# Substitutions in a nanobody directed at SepF

The surface covered by this nanobody lay on the cell division protein SepF from Mycoplasmatota, where a helix ran beside a β-sheet and formed a largely hydrophobic patch with a polar rim. All structures and outcomes described here were computed, and none was tested by experiment.

Target sequence: MFGKKRKETKPKTLLTSFDLMQTKTVLSSDELLDLCDVILGGRALLANFERIPVAEANRMLAFLSGAVYALNGQVHQTGPHTFLFAGEKEYLDGTLKQYIEDVK

Starting binder sequence: QVQLQESGGGLVQAGGSLRLSCAASGTFLIFNTLGWYRQAPGKERELVASIPSDGSTNYADSVKGRFTISRDNAKNTVYLQMNSLKPEDTAVYYCAVGGGGLRGRGEEPQYWGQGTQVTVSS

In silico complex, binder last:
């Protein structure tokens, strides 16, 4: 049988909150509940709303902030039209905090 | 590019009213602390009123009961209703936008408008 000599590589089974973060350019207000499901599912959501009219975007942001509030999470504006949404548990490993500092 | 545009200033007699507006473009304001500051000739700029994202309001003692700050997030606009105006209210009024986030508290303003003159005659 052909034997394989191999150094064990570190397994890629350790996923950080940053690794699991979903990035989305929002194209329609119809996406609202799907975006909310990302947050409720325990993943950080990095969403850009530049293509959404102001009144509609602010309503979507208010809705998503309610979901984040229920999870004791945080919402951070990372750019003029870009926001990071995550629950409390997603902030525990420090990788989201580091990302927020890096993009300031 | 974030821009703030004030309007609604002018000349008014003592006891009168004015409503200032400040519209923002190039960003969304829903998570920011919005405020109005004023600067009279020979004086330092002072906070008049602020409204954090949670909708609570804060006022300088000199304007409490006469001025009302409000916000309309659908229009990215903050307002200052000024009633029972006095000559000492004469100043340039500035719109200001400070730090944000869901639980963010107002930090020092990051963006300023160009200002609008309010003059109250006796």
């Amino acid at each position: 049988m052909f034997g394989k000599k191999r150094k064990e590589t570190k397994p890629k089974t350790l996923l950080t909150s940053f690794d699991l973060m979903q990035t989305k350019t929002v194209l329609s207000s119809d996406e609202l509940l799907d975006l909310c499901d990302v947050i409720l599912g325990g993943r950080a959501l990095l969403a850009n709303f530049e293509r959404i009219p102001v009144a509609e975007a602010n309503r979507m942001l208010a809705f998503l902030s309610g979901a984040v509030y229920a999870l004791n999470g945080q919402v951070h504006q990372t750019g003029p039209h870009t926001f990071l949404f995550a629950g409390e548990k997603e902030y525990l490993d420090g990788t989201l905090k580091q990302y927020i500092e890096d993009v300031k | 590019q974030v821009q703030l545009q004030e309007s609604g200033g002018g000349l008014v007699q003592a006891g009168g009213s004015l409503r200032l507006s400040c519209a923002a473009s190039g960003t969304f304001l829903i998570f920011n602390t919005l405020g109005w500051y004023r600067q009279a000739p020979g004086k330092e700029r002072e906070l008049v009123a602020s409204i954090p994202s949670d909708g609570s309001t804060n006022y300088a003692d000199s304007v409490k009961g006469r001025f009302t700050i409000s916000r309309d997030n659908a229009k990215n606009t903050v307002y200052l209703q000024m009633n029972s105006l006095k000559p000492e209210d004469t100043a340039v009024y500035y719109c200001a936008v400070g730090g944000g986030g869901l639980r963010g508290r107002g930090e020092e303003p990051q963006y300023w408008g160009q200002g609008t003159q309010v003059t109250v005659s006796s």

Residues are numbered sequentially along each chain, without an antibody numbering scheme. In the starting model, binder residues F28, I30 and F31 of CDR1 covered the patch, while T27 hydrogen-bonded to target Q77 and the backbone of target P80. Binder framework residues N73, A74 and N76 met the start of the helix, and L102 of CDR3 reached target Y69 at its far end. Each trial applied a substitution to the running best.

## Trial 1: N32S

Binder N32 in CDR1, which only grazed target Q77, was shortened to serine. The N32S variant was predicted to gain affinity and became the running best.

S32 formed a hydrogen bond to target Q77, perhaps because the short hydroxyl side chain was better placed than the amide. Binder V2, T27 and the backbone of F28 also gained contacts with target P80. These gains apparently outweighed the loss of contacts from binder F28 to target L61 and binder A74 to target A55, and of the hydrogen bond from binder N76 to target N58.

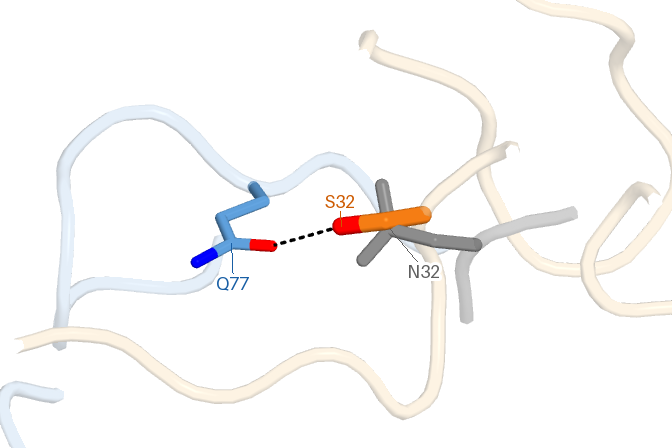
N32S beside target Q77, with the old side chain in gray, the new one in orange and the target in blue. Dashes in these pictures mark polar contacts in a single prediction; the text follows the consensus of the predictions, so the two can differ.

## Trial 2: I30M

Binder I30 in CDR1, which rested against target helix residues N58, L61 and A62, was changed to methionine. With I30M present, the binder's hold on the target was expected to loosen, and the substitution was set aside.

M30 touched the same residues, while CDR3 gained contacts with target V68 and G73. A flexible side chain costs more to immobilize, and in this setting methionine may have found too little extra surface to repay that cost.

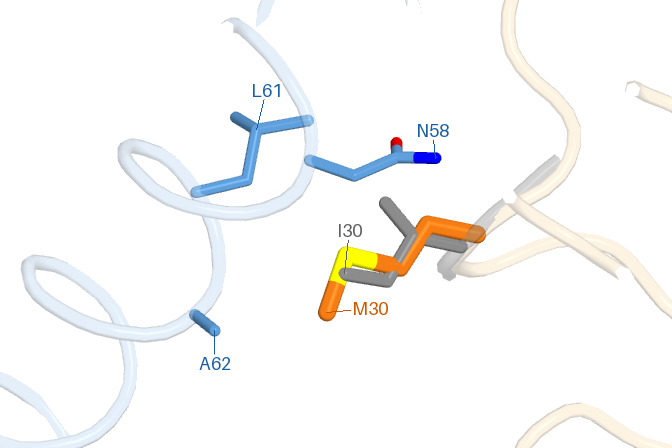
I30M with target N58, L61 and A62.

## Trial 3: G100Y

Binder G100 in CDR3, in marginal contact with target V75, was replaced by tyrosine. With G100Y installed, the nanobody was predicted to be a far inferior binder, and glycine was kept.

The variant could not be placed reliably on the target. The position lay close to the target's sheet, so an aromatic ring may have lacked room, or the loop may have needed the backbone freedom of glycine.

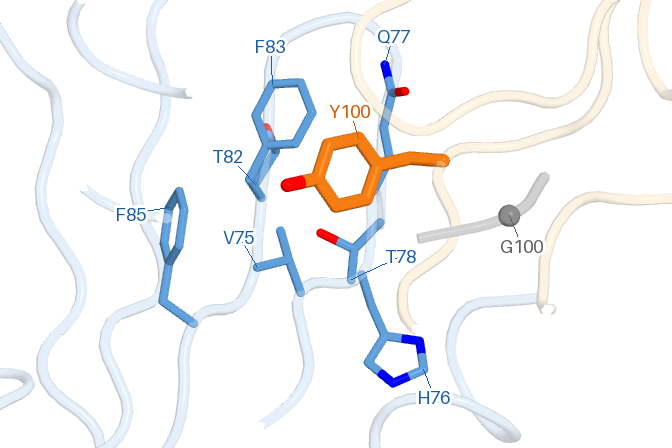
G100Y laid onto the earlier design's pose, with target residues including V75, H76, Q77 and F83.

## Trial 4: G26A

Binder G26 in CDR1, which lightly brushed target P80 and H81, became alanine. The G26A variant was predicted to lose much of its affinity and was dropped.

No dependable model of the complex emerged. The slight contacts of the original glycine did not explain so large an effect from an added methyl group.

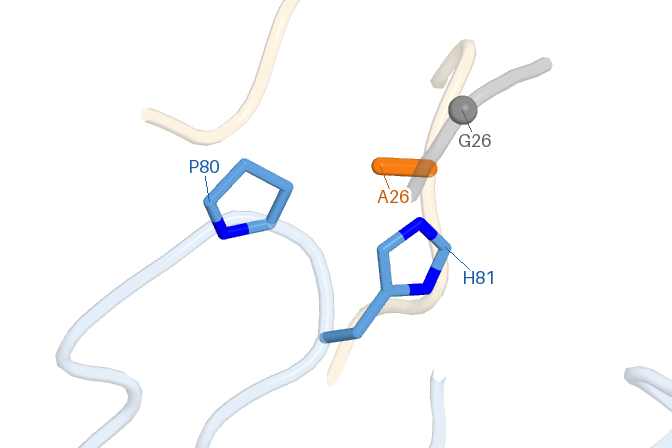
G26A with target P80 and H81.

## Trial 5: F28Y

Binder F28, whose ring sat in a pocket lined by target F49, V54, A57, H81 and F83, was changed to tyrosine. Provided F28Y was present, the binder's hold was expected to loosen, so phenylalanine stayed.

Y28 remained in the pocket and hydrogen-bonded to target H81 and the backbone of target F49, but binder V2 and T27 lost their contacts with target P80. The new bonds may not have compensated for stripping water from the hydroxyl and shifting the neighboring residues.

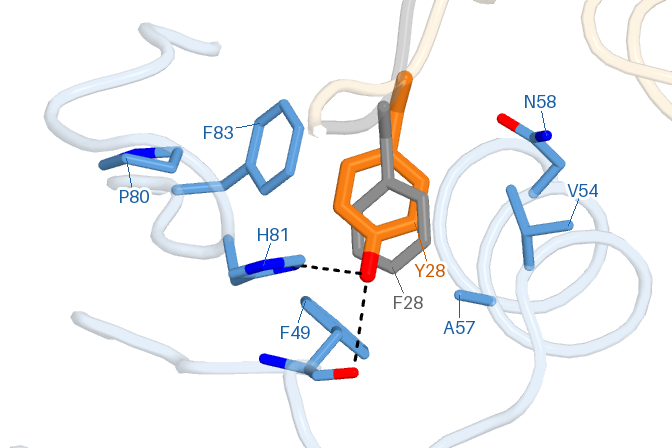
F28Y among target residues including F49, V54, A57, H81 and F83.

## Trial 6: F28D

Binder F28, which filled that pocket and also bonded through its backbone to target Q77 and P80, was replaced by aspartate. With F28D installed, the modelled binder proved far inferior, and the running best was unchanged.

The variant had no well-defined binding position. Aspartate probably both left the pocket underfilled and brought a charge into mostly nonpolar surroundings.

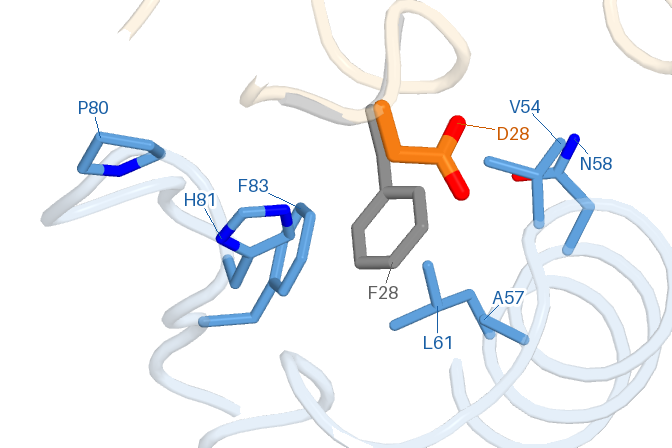
F28D laid onto the earlier design's pose, with target residues including V54, A57, L61, H81 and F83.

## Trial 7: G26D

Binder G26, at the fringe of target P80 and H81, was changed to aspartate. The G26D variant was predicted to keep about the same affinity and was not carried forward.

D26 made the same faint contacts. Its tolerance argued against a strict need for glycine, although the contacts did not show why aspartate fared better than alanine.

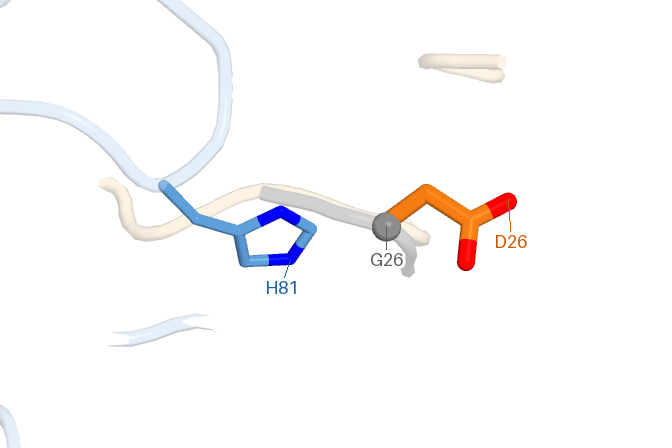
G26D with target H81.

## Trial 8: F31L

Binder F31, which lay between target L61 and S65 on the helix and V75 and F83 on the sheet, became leucine. Provided F31L was present, the binder's hold was expected to tighten, and N32S+F31L became the running best.

L31 retained only the sheet contacts, and binder I30 lost touch with target A62. In CDR3, however, G100 gained a main-chain hydrogen bond with target Q77, while R103 met target N72 and bonded to the backbone of target G73. The smaller hydrophobic side chain may have let CDR3 settle closer to the sheet.

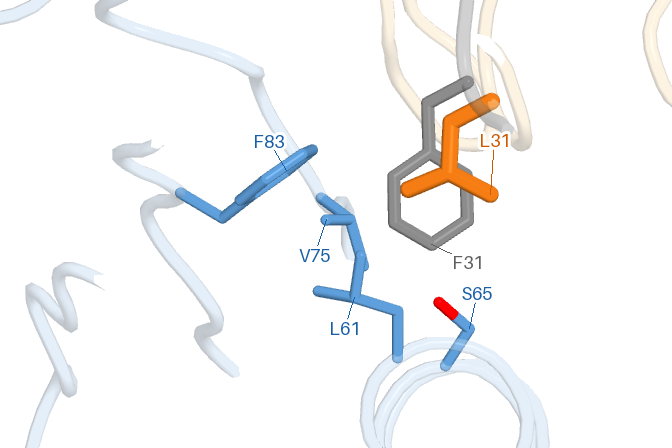
F31L with target L61, S65, V75 and F83.

## Trial 9: G104R

Binder G104 in CDR3, which scarcely reached target H76, was replaced by arginine. With G104R installed, the nanobody was predicted to be a roughly equivalent binder, and the running best kept glycine.

R104 lay against target H76 and binder L102 reached target V68, but binder F28 lost its main-chain bond with target P80. The position appeared to have room for a large side chain, with the gains and losses roughly cancelling.

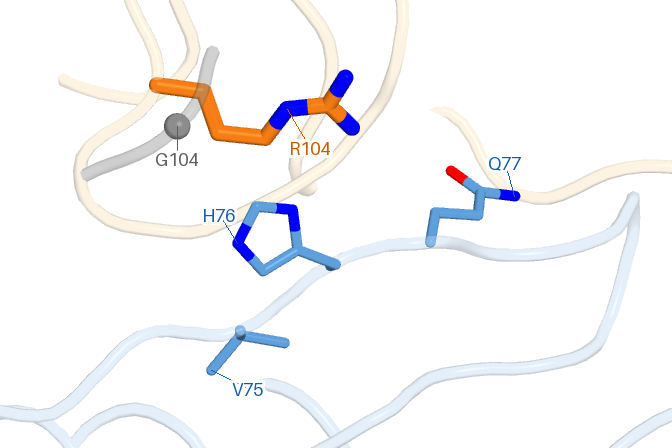
G104R with target V75, H76 and Q77.

## Trial 10: I30M

Binder I30, now touching only target N58 and L61, was changed to methionine in the N32S+F31L background. The I30M variant was predicted to gain substantially in affinity and became the running best.

M30 contacted target N58, L61 and A62, and its backbone hydrogen-bonded to N58. Binder L31 gained contact with target L61, and framework residues N73 and N76 settled against target N58 and V54, respectively, although binder F28 lost its main-chain bond with target P80. Only F31L distinguished this background from that of trial 2, so the benefit depended on the neighboring residue. Leucine plausibly left space along the helix that the longer, unbranched methionine could use.

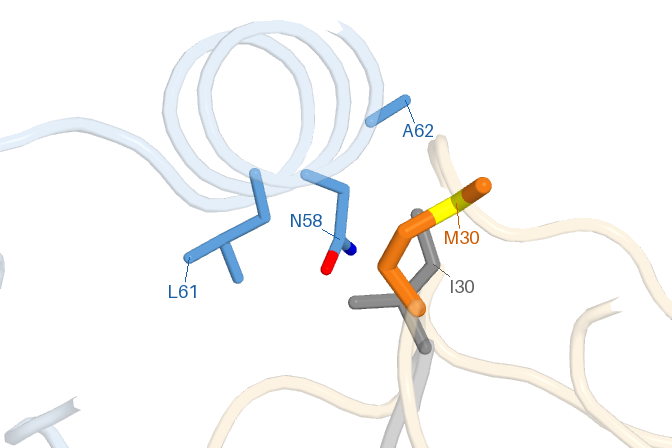
I30M with target N58, L61 and A62.

## Trial 11: G100R

Binder G100, whose backbone now hydrogen-bonded to both the main chain and side chain of target Q77, became arginine. With G100R present, the binder's hold was expected to loosen greatly, and the substitution was discarded.

R100 preserved only the bond between main chains. Binder L31 also parted from target L61, and binder R103 lost a bond to the backbone of target Y69. Together with G100Y, this suggested that bulky side chains disturbed the close approach of CDR3 to the strand.

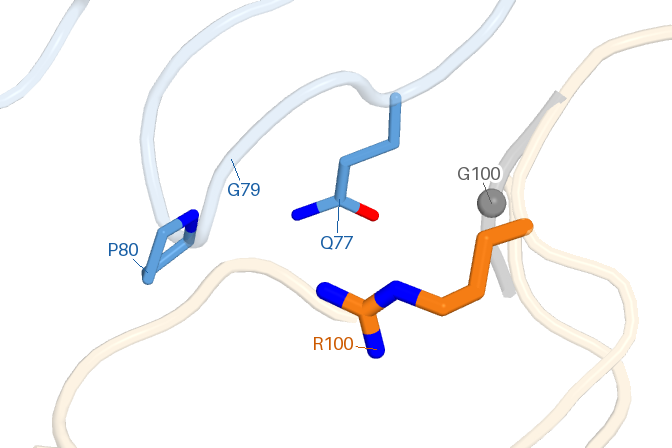
G100R with target Q77, G79 and P80.

## Trial 12: G26R

Binder G26, still just within reach of target P80 and H81, was replaced by arginine. With G26R installed, the modelled binder proved far inferior, and glycine remained.

R26 added no appreciable contact, and the distant binder R103 lost its bond to the backbone of target Y69. A positive charge near target H81 might have been less suitable than the negative charge of aspartate, but charge could not account for the alanine result.

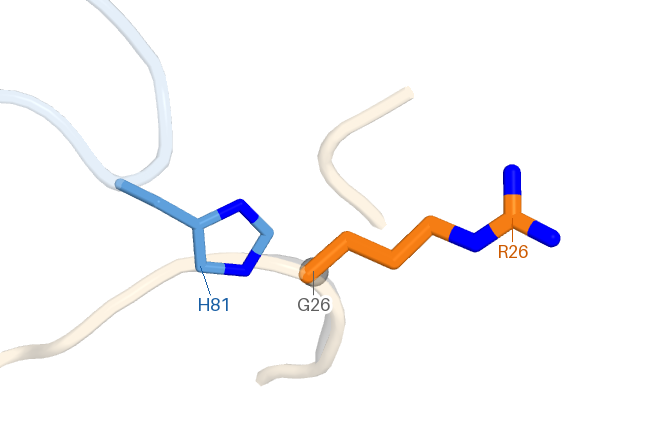
G26R with target H81.

## Trial 13: R105E

Binder R105 in CDR3, which had no persistent contact with the target, was changed to glutamate. The R105E variant was predicted to gain affinity and became the running best.

E105 likewise made no lasting contact. Elsewhere, binder L31 reached target S65, and binder R103 gained contact with target Q74 while losing its bond to the backbone of target Y69. The effect was presumably indirect, through loop shape or longer-range electrostatics.

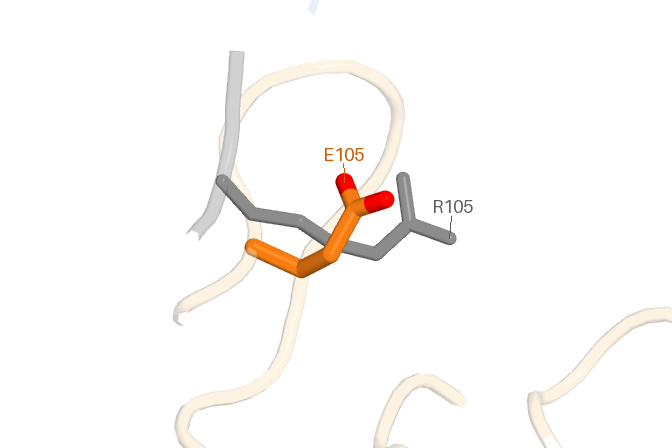
R105E, with no target residue close enough to be drawn.

## Trial 14: M30Y

Binder M30, which lay along target N58, L61 and A62, was replaced by tyrosine. Provided M30Y was present, the binder's hold was expected to loosen sharply, so methionine was retained.

Y30 kept the same partners, but the adjacent L31 lost target L61 and S65, and binder R103 lost target Q74. New contacts from binder F28 to target F83 and binder L102 to target S65 apparently did not compensate. The rigid ring may have crowded L31 away from the helix.

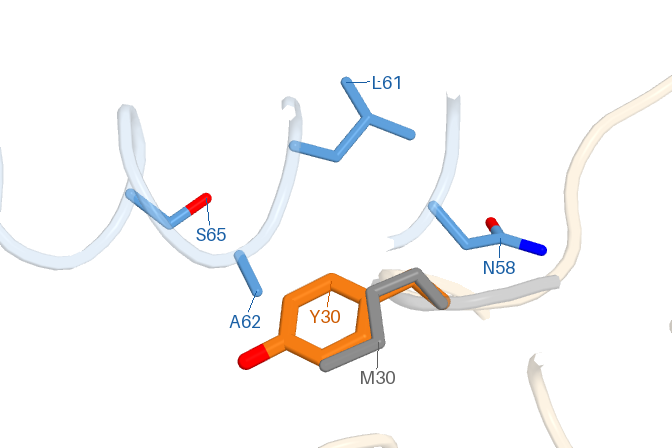
M30Y with target N58, L61, A62 and S65.

## Trial 15: G99Y

Binder G99 in CDR3, which only skimmed target Q77, became tyrosine. With G99Y installed, the nanobody was predicted to be a much poorer binder, and the running best stood.

Y99 lay across target Q77, G79 and P80, and the CDR1 contacts rearranged. Binder F28 gained contacts with target Q77, P80 and F83 but left target L61. The hydrogen bonds from binder T27 to target Q77 and from the backbone of binder G26 to target H81 disappeared. The ring seemed to compete for a rim that CDR1 already used.

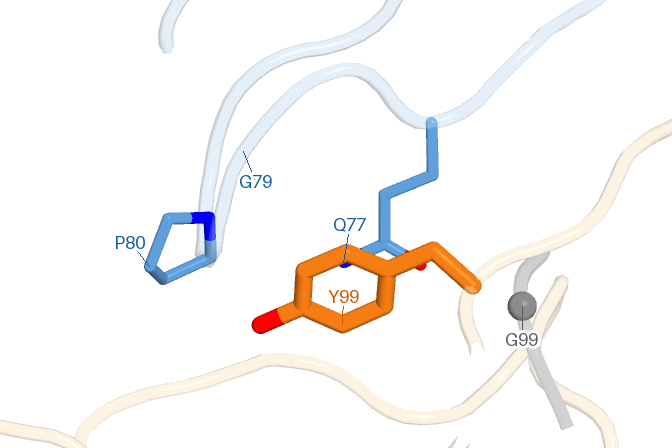
G99Y with target Q77, G79 and P80.

## Trial 16: L29V

Binder L29 in CDR1, in only glancing contact with target N58, was shortened to valine. The L29V variant was predicted to lose much of its affinity and was not adopted.

No reliable bound arrangement was obtained, which the slight original contact did not explain. Leucine may have supported CDR1 from within, in a way that the shorter, β-branched valine could not.

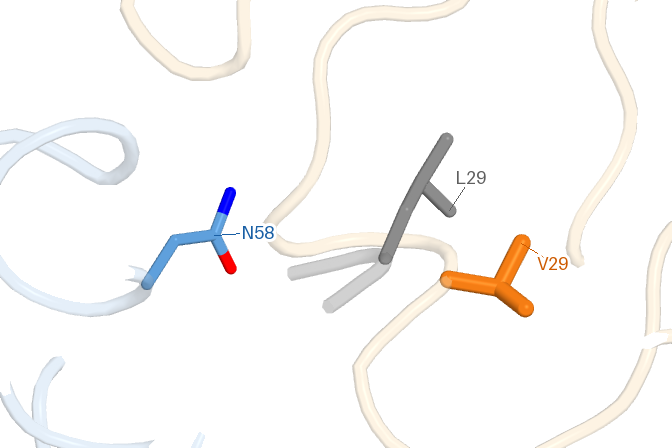
L29V with target N58.

## Final design: I30M+F31L+N32S+R105E

The best design overall was that of trial 13. It was predicted to bind far better than the starting nanobody, and its interface was modelled with confidence.

Final binder sequence: QVQLQESGGGLVQAGGSLRLSCAASGTFLMLSTLGWYRQAPGKERELVASIPSDGSTNYADSVKGRFTISRDNAKNTVYLQMNSLKPEDTAVYYCAVGGGGLRGEGEEPQYWGQGTQVTVSS

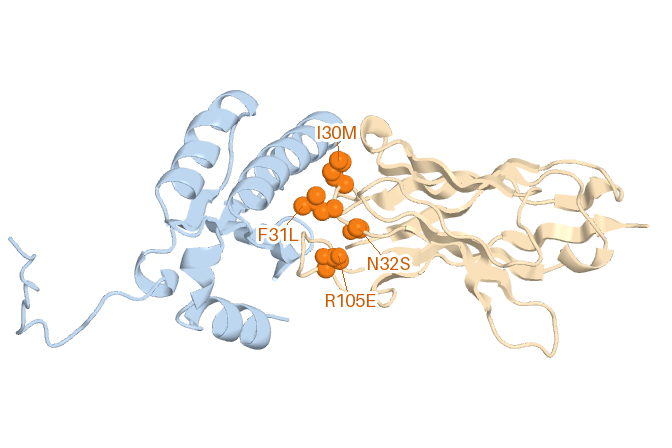
The final complex, with the target in pale blue, the binder in pale orange and the side chains of I30M+F31L+N32S+R105E as orange spheres.

## What the predictions favored

The predictions favored closely fitted hydrophobic side chains in CDR1. Binder position 28 suited phenylalanine, in the pocket of target F49, V54, A57, L61 and H81. Leucine at 31 bridged helix and sheet, and methionine at 30 covered target N58, L61 and A62, helping only once that leucine was present.

Around this core, they favored small hydroxyl side chains near target Q77, as in binder T27 and S32, and glycine at binder position 100 for backbone bonding to the strand. Binder L102 and R103 extended the interface around target Y69, and framework N73 and N76 bonded to target N58, although these residues and T27 were never varied. Glutamate was preferred to arginine at binder position 105 despite making no steady contact.

The predictions disfavored a hydroxyl or negative charge at binder position 28, tyrosine at 30, bulky residues at 99 and 100, valine at 29, and alanine or arginine at 26. Several of these positions scarcely touched the target, so sparse contact was a poor sign that a residue could be changed freely.